Redesigning a minibinder against a glutathione S-transferase domain protein

The target is a glutathione S-transferase domain protein from Hyphomicrobiales.

Target sequence: MKRARLRSSFGASEAAEFSSLVPYIVYKICSADEWRTAEERGEFDGNPDDERDGFVHLSNADQVEGTLEKHFAGRKDLVLIGFDADALPSLRWEPSRRGEMFPHHYGSLPLAAVFSVEPITAPDDGEAAEEA

Starting binder sequence: QSVREEVEEFIEEIKEMEKVANPALRKFLERLRKEVEKVKKMSSEEEMEEKLEEYQEIEEEQLRQAGPYGEELRKLRQ

All structures and binding changes described here are computed predictions, not experimental observations.

1. Pro68→Arg alters a residue in the binder's helix 4 that only grazes target Val117. Predicted binding is far better than that of the starting design, and this mutant becomes the current lead. Arg68 forms a backbone-to-backbone hydrogen bond with Val117. Proline has no amide hydrogen to donate, so the gain may owe more to its removal than to arginine's charge.

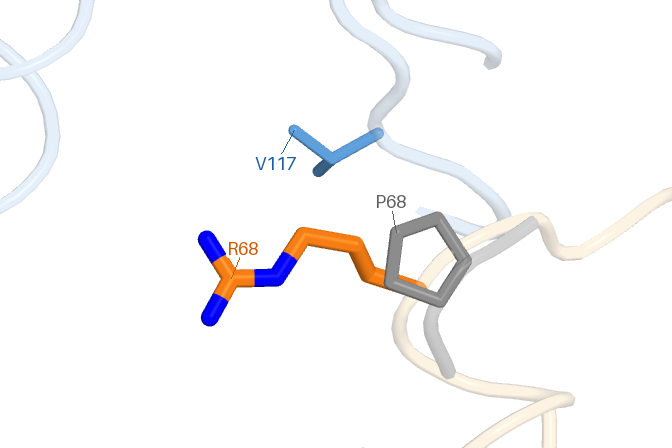
Pro68→Arg beside target Val117, with the old side chain gray, the new one orange and the target blue. The close-ups each come from a single predicted structure, whose polar contacts are dashed; the description keeps to bonds found in a majority of the models.

2. Ala66→Leu enlarges a helix 3 residue resting on target Phe115. With this replacement, the binder is predicted to hold the target far less firmly, so alanine stays. No reliable bound arrangement emerges, perhaps because leucine cannot fit where a methyl group does.

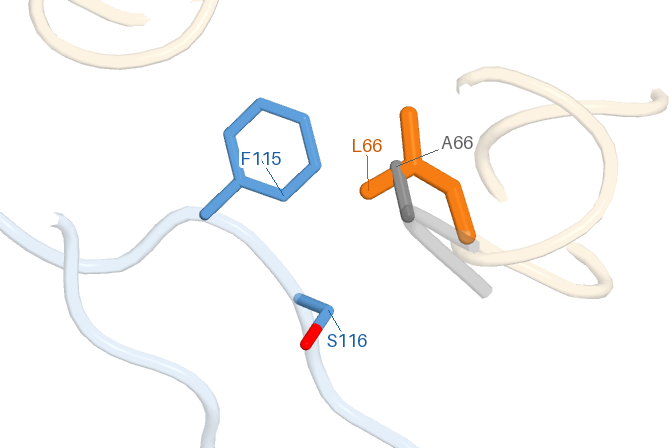
Ala66→Leu, overlaid on the earlier design's pose, with target Phe115 and Ser116.

3. Leu32→Ile moves the branch point of a helix 2 side chain touching target Leu21. Set against the current lead, the mutant's predicted binding is judged about equivalent, and leucine stays. Ile32 scarcely reaches Leu21 and binder Ile58 loses it, but binder Glu35 moves against it, possibly compensating.

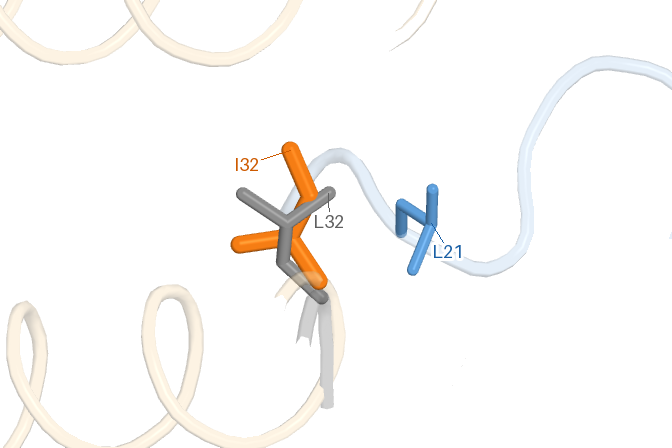
Leu32→Ile beside target Leu21.

4. Consider Tyr69→Val in helix 4, where the ring lies against target Val114, Phe115 and Val117. Predicted affinity is sharply lowered relative to the current lead, and tyrosine is retained. Valine makes no lasting contact, and binder Asn22 and Arg68 lose their hydrogen bonds to the backbone of Val114 and Val117, although Arg68 gains one to target Glu118. The ring probably braces this whole stretch.

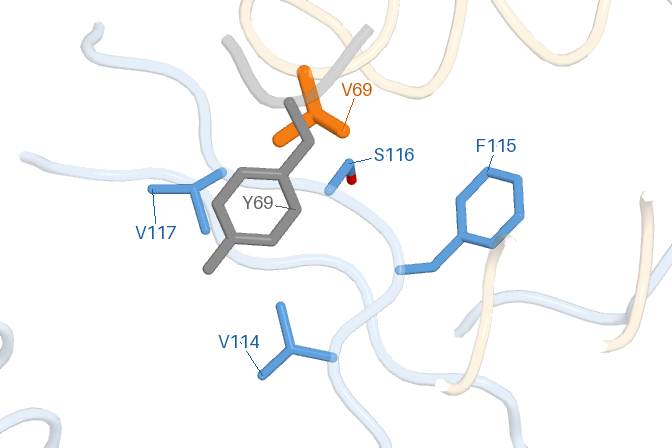
Tyr69→Val with target Val114, Phe115, Ser116 and Val117.

5. Leu32→Phe puts a ring at the helix 2 contact with target Leu21. This mutant is dropped: it is predicted to bind worse than the current lead. Phe32 only brushes Leu21, binder Ile58 loses that contact, and binder Lys51 gains a salt bridge to target Glu17. Isoleucine loosens the same contacts without penalty, so the contacts alone do not explain the decline; bulk may matter.

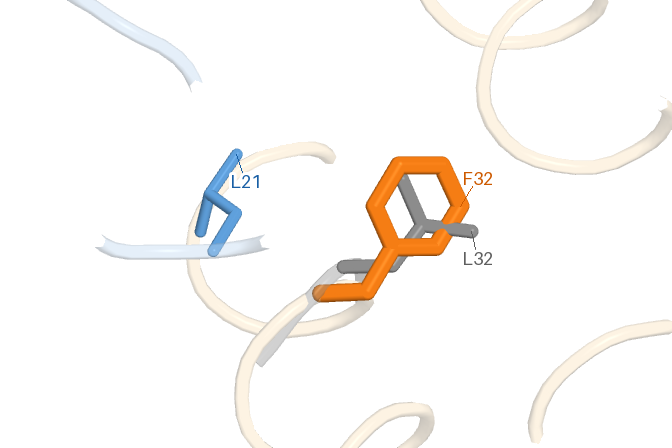
Leu32→Phe beside target Leu21, with the old binder overlaid on the new pose.

6. Gln65→Arg lengthens a helix 3 residue in faint contact with target Phe115 and Ser116. It yields a binder expected to grip the target more firmly than the current lead, and is carried forward. Arg65 hydrogen-bonds to the backbone of target Pro23, plausibly because its longer side chain reaches a carbonyl that glutamine cannot.

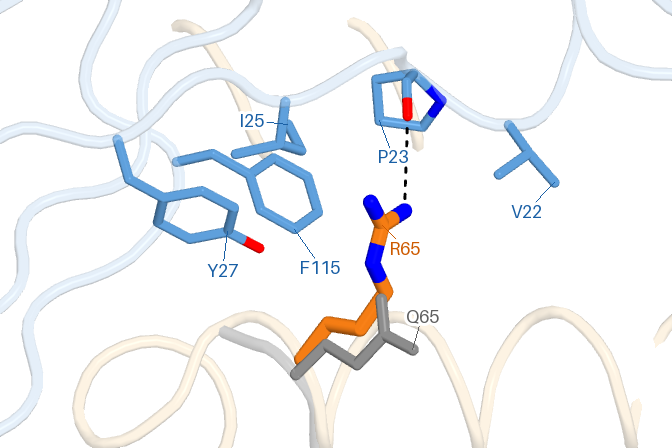
Gln65→Arg with target Val22, Pro23, Ile25 and Phe115.

7. Ala66→Ser adds a hydroxyl to the methyl group lying on target Phe115. Modelled binding is worse than that of the current lead, so alanine remains. Ser66 hydrogen-bonds to the Phe115 backbone, but the binder shifts, and its Leu32, Tyr55 and Ile58 all leave target Leu21. Taken with the leucine result, this suggests that position 66 must be both small and nonpolar.

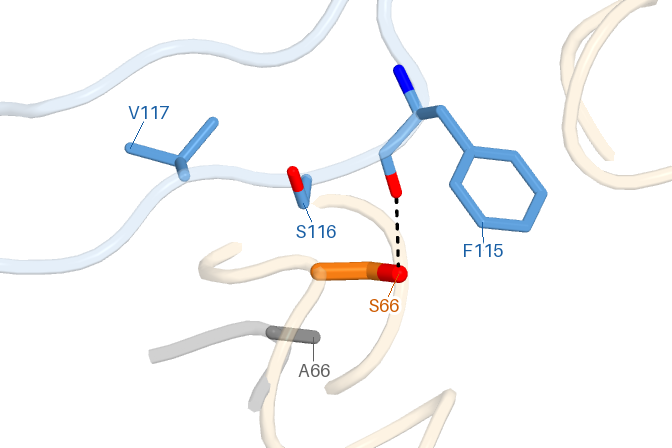
Ala66→Ser with target Phe115, Ser116 and Val117.

8. Phe28→Leu + Ile58→Asn changes residues in helices 2 and 3 that both press on target Leu21. With these replacements, the binder is predicted to hold the target far less firmly, and neither is kept. The complex cannot be modelled with confidence. Loss of hydrophobic cover around Leu21 is a plausible cause, though neither replacement can be blamed separately.

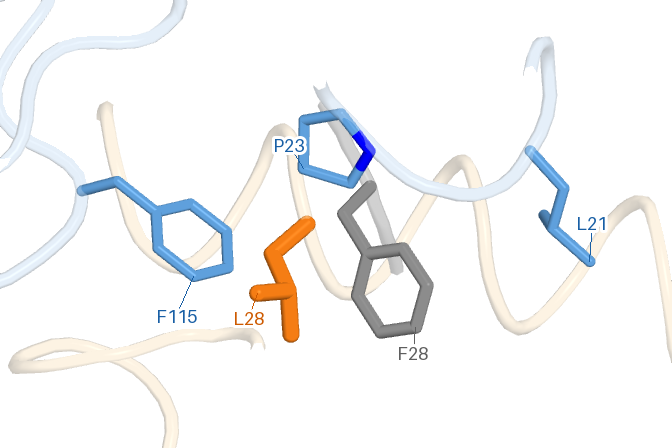
Phe28→Leu, overlaid on the earlier design's pose, with target Leu21, Pro23 and Phe115.

9. Phe28→Tyr + Glu54→Phe alters the ring on target Leu21 and a helix 3 residue with no stable target contact. Compared with the current lead, the mutant's predicted binding is judged better, and both replacements are adopted. In a shifted pose, Tyr28 touches target Leu21, Val22, Pro23 and Phe115 and hydrogen-bonds to target Asp84, while Phe54 lies against target Phe10, Glu14 and Glu17. The new hydrogen bond, the broader packing or both could account for the gain.

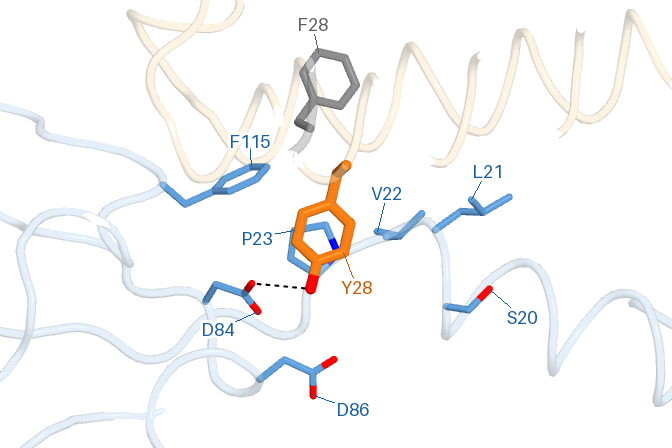
Phe28→Tyr with target Leu21, Val22, Pro23, Asp84 and Phe115.

10. Consider Gln62→Phe in helix 3, where glutamine hydrogen-bonds to the backbone of target Leu21. Relative to the current lead, computed affinity is lowered, and glutamine stays. Phe62 settles on target Phe115, while binder Tyr28 and Arg65 lose contact with it. The ring seems to sacrifice a hydrogen bond only to compete for surface already covered.

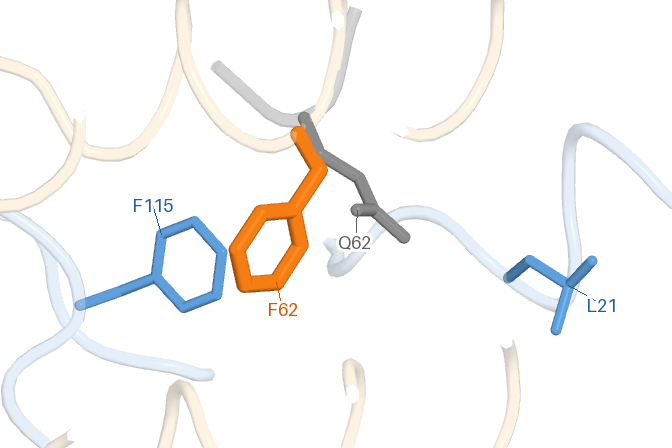
Gln62→Phe with target Leu21 and Phe115.

11. Glu50→Ala removes a helix 3 carboxylate that pairs with target Arg7 but also lies near target Glu14. The mutant brings no clear gain or loss in predicted binding, and the current lead stands. Ala50 has no persistent target contact; the lost attraction and the relieved repulsion may roughly cancel.

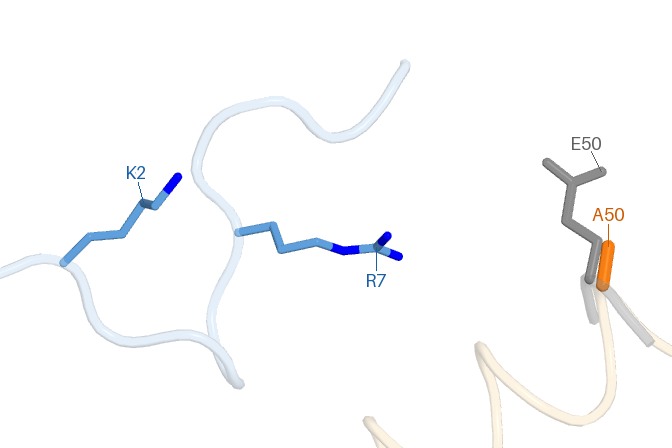
Glu50→Ala with target Lys2 and Arg7.

12. Ala24→Glu + Tyr69→Lys replaces a helix 2 residue touching target Ala113 and Phe115, and the ring lying along target Phe115, Ser116 and Val117. The pair yields a binder predicted to grip less firmly than the current lead, and is discarded. Glu24 sits against the like-charged target Asp84, and Lys69 finds no steady partner. Repulsion and lost ring packing may both contribute.

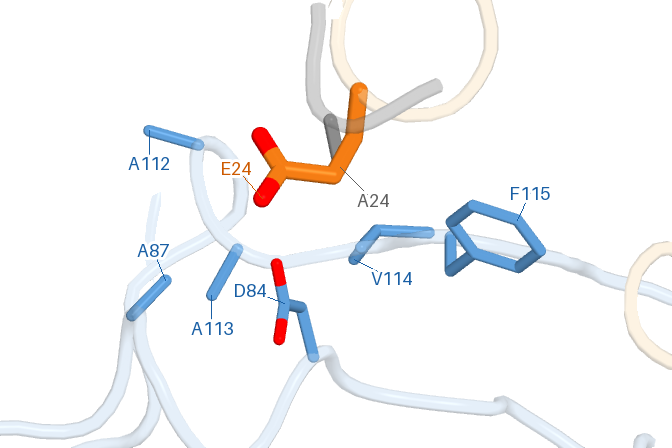
Ala24→Glu with target Asp84, Ala113, Val114 and Phe115.

13. Tyr28→Glu replaces the ring that spans target Leu21, Val22, Pro23 and Phe115 and hydrogen-bonds to target Asp84. Predicted binding is far worse than that of the current lead, so tyrosine stays. Glu28 still touches Pro23 and Phe115 but brings negative charge close to Asp84, which loses its salt bridge to binder Lys27. Repulsion probably compounds the loss of hydrophobic contact.

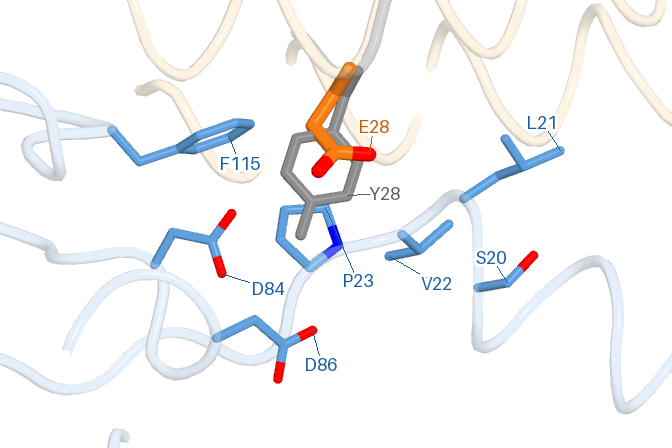
Tyr28→Glu with target Leu21, Val22, Pro23, Asp84 and Phe115.

14. Arg68→Asn shortens a residue that now touches target Pro119 and engages target Glu118 through both a salt bridge and a backbone hydrogen bond. With this replacement, the binder is expected to hold the target about as firmly, and arginine remains. Asn68 keeps the backbone bond and trades the salt bridge for a hydrogen bond to Glu118. This supports the inference that an available backbone amide matters more here than charge.

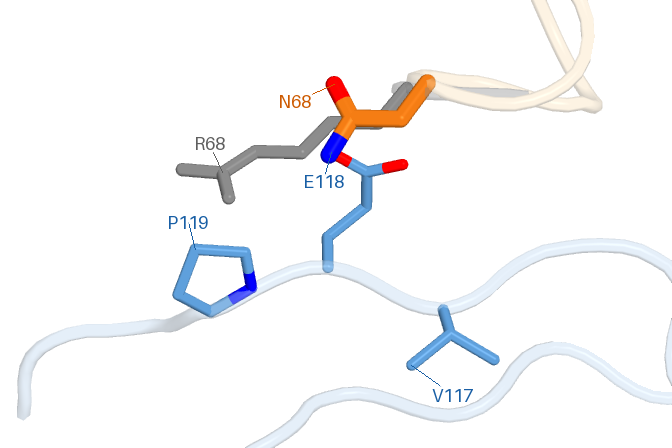
Arg68→Asn with target Val117, Glu118 and Pro119.

15. Tyr28→Ile + Phe54→His replaces the ring bridging target Leu21 and Asp84, and the one resting on target Phe10, Glu14 and Glu17. Weighed against the current lead, the mutant's predicted binding is judged worse, and it is set aside. The binder shifts: Ile28 retains only target Leu21 and Pro23, His54 makes no lasting contact, and the salt bridges to Asp84 and Glu17 disappear. Reduced packing at either position could be responsible.

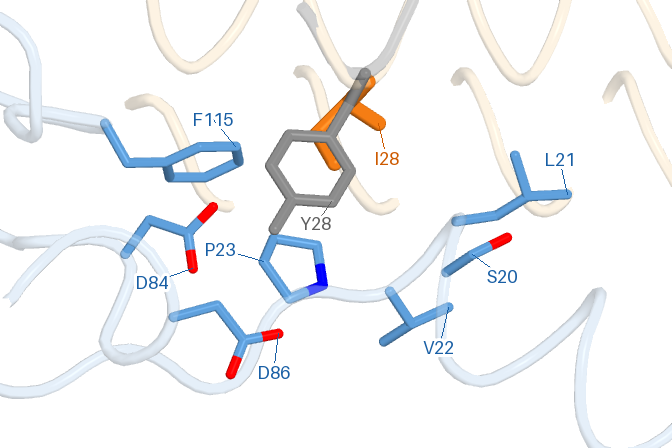
Tyr28→Ile with target Leu21, Pro23, Asp84 and Phe115.

16. Consider Lys51→Asn + Tyr69→Phe, where the helix 3 lysine pairs with target Glu17 and the tyrosine covers target Phe115, Ser116 and Val117. Predicted affinity is neither clearly raised nor lowered, so the current lead is unchanged. Asn51 lets go of the target, while Phe69 preserves the ring's contacts. Unless the effects offset each other, both the salt bridge and the hydroxyl appear dispensable.

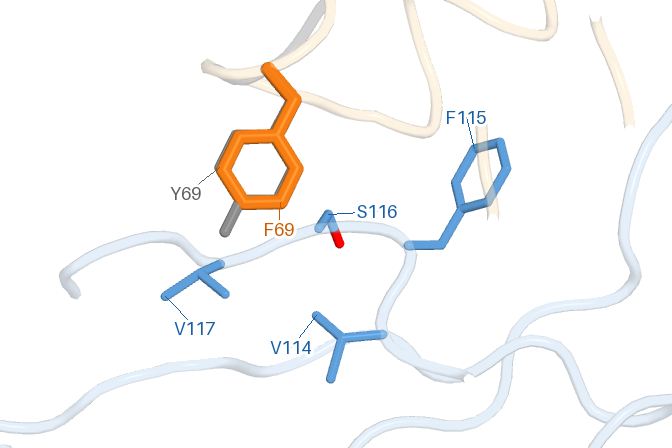
Tyr69→Phe with target Val114, Phe115, Ser116 and Val117.

17. Ala24→Tyr places a large ring where a methyl group meets target Ala113 and Phe115. This mutant is dropped: it is predicted to bind far worse than the current lead. Tyr24 touches target Ala112 and Phe115, but binder Asn22, Lys27 and Arg68 lose polar links to target Val114, Asp84 and Glu118, respectively. The added bulk probably wedges the surfaces apart.

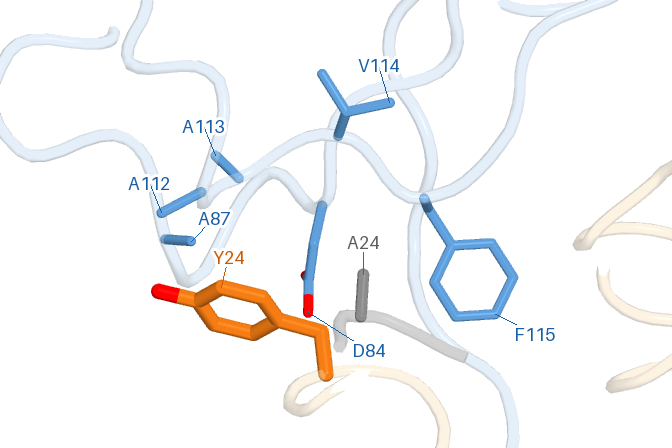
Ala24→Tyr with target Asp84, Ala112, Ala113, Val114 and Phe115.

The best design overall is mutant 9, which carries Phe28→Tyr + Glu54→Phe + Gln65→Arg + Pro68→Arg and is predicted to bind far better than the starting design, with a confidently modelled interface.

Final binder sequence: QSVREEVEEFIEEIKEMEKVANPALRKYLERLRKEVEKVKKMSSEEEMEEKLEFYQEIEEEQLRRAGRYGEELRKLRQ

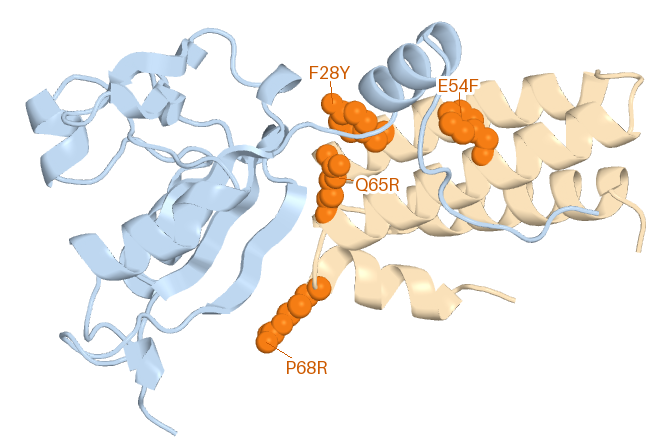
The final complex, with the target pale blue, the binder pale orange and the side chains that differ from the start as orange spheres.

The predictions favor a binder that covers the target's hydrophobic Leu21 and Phe115 and hydrogen-bonds to the nearby backbone. On the binder, this means tyrosine at 28 and phenylalanine at 54, whose benefit is seen only as a pair, and an aromatic ring at 69. Gln62 and Arg65 supply hydrogen bonds to the target backbone, while position 68 appears to need a free backbone amide, which arginine and asparagine both offer. Alanine suits the close approaches to target Phe115 at positions 24 and 66.

The predictions disfavor bulk at binder positions 24 and 66, a hydroxyl at 66, phenylalanine at 32 or 62, proline at 68, loss of the ring at 28 or 69, and acidic side chains facing target Asp84. The salt bridges made by binder Glu50, Lys51 and Arg68 seem to matter less than close fit and backbone hydrogen bonding.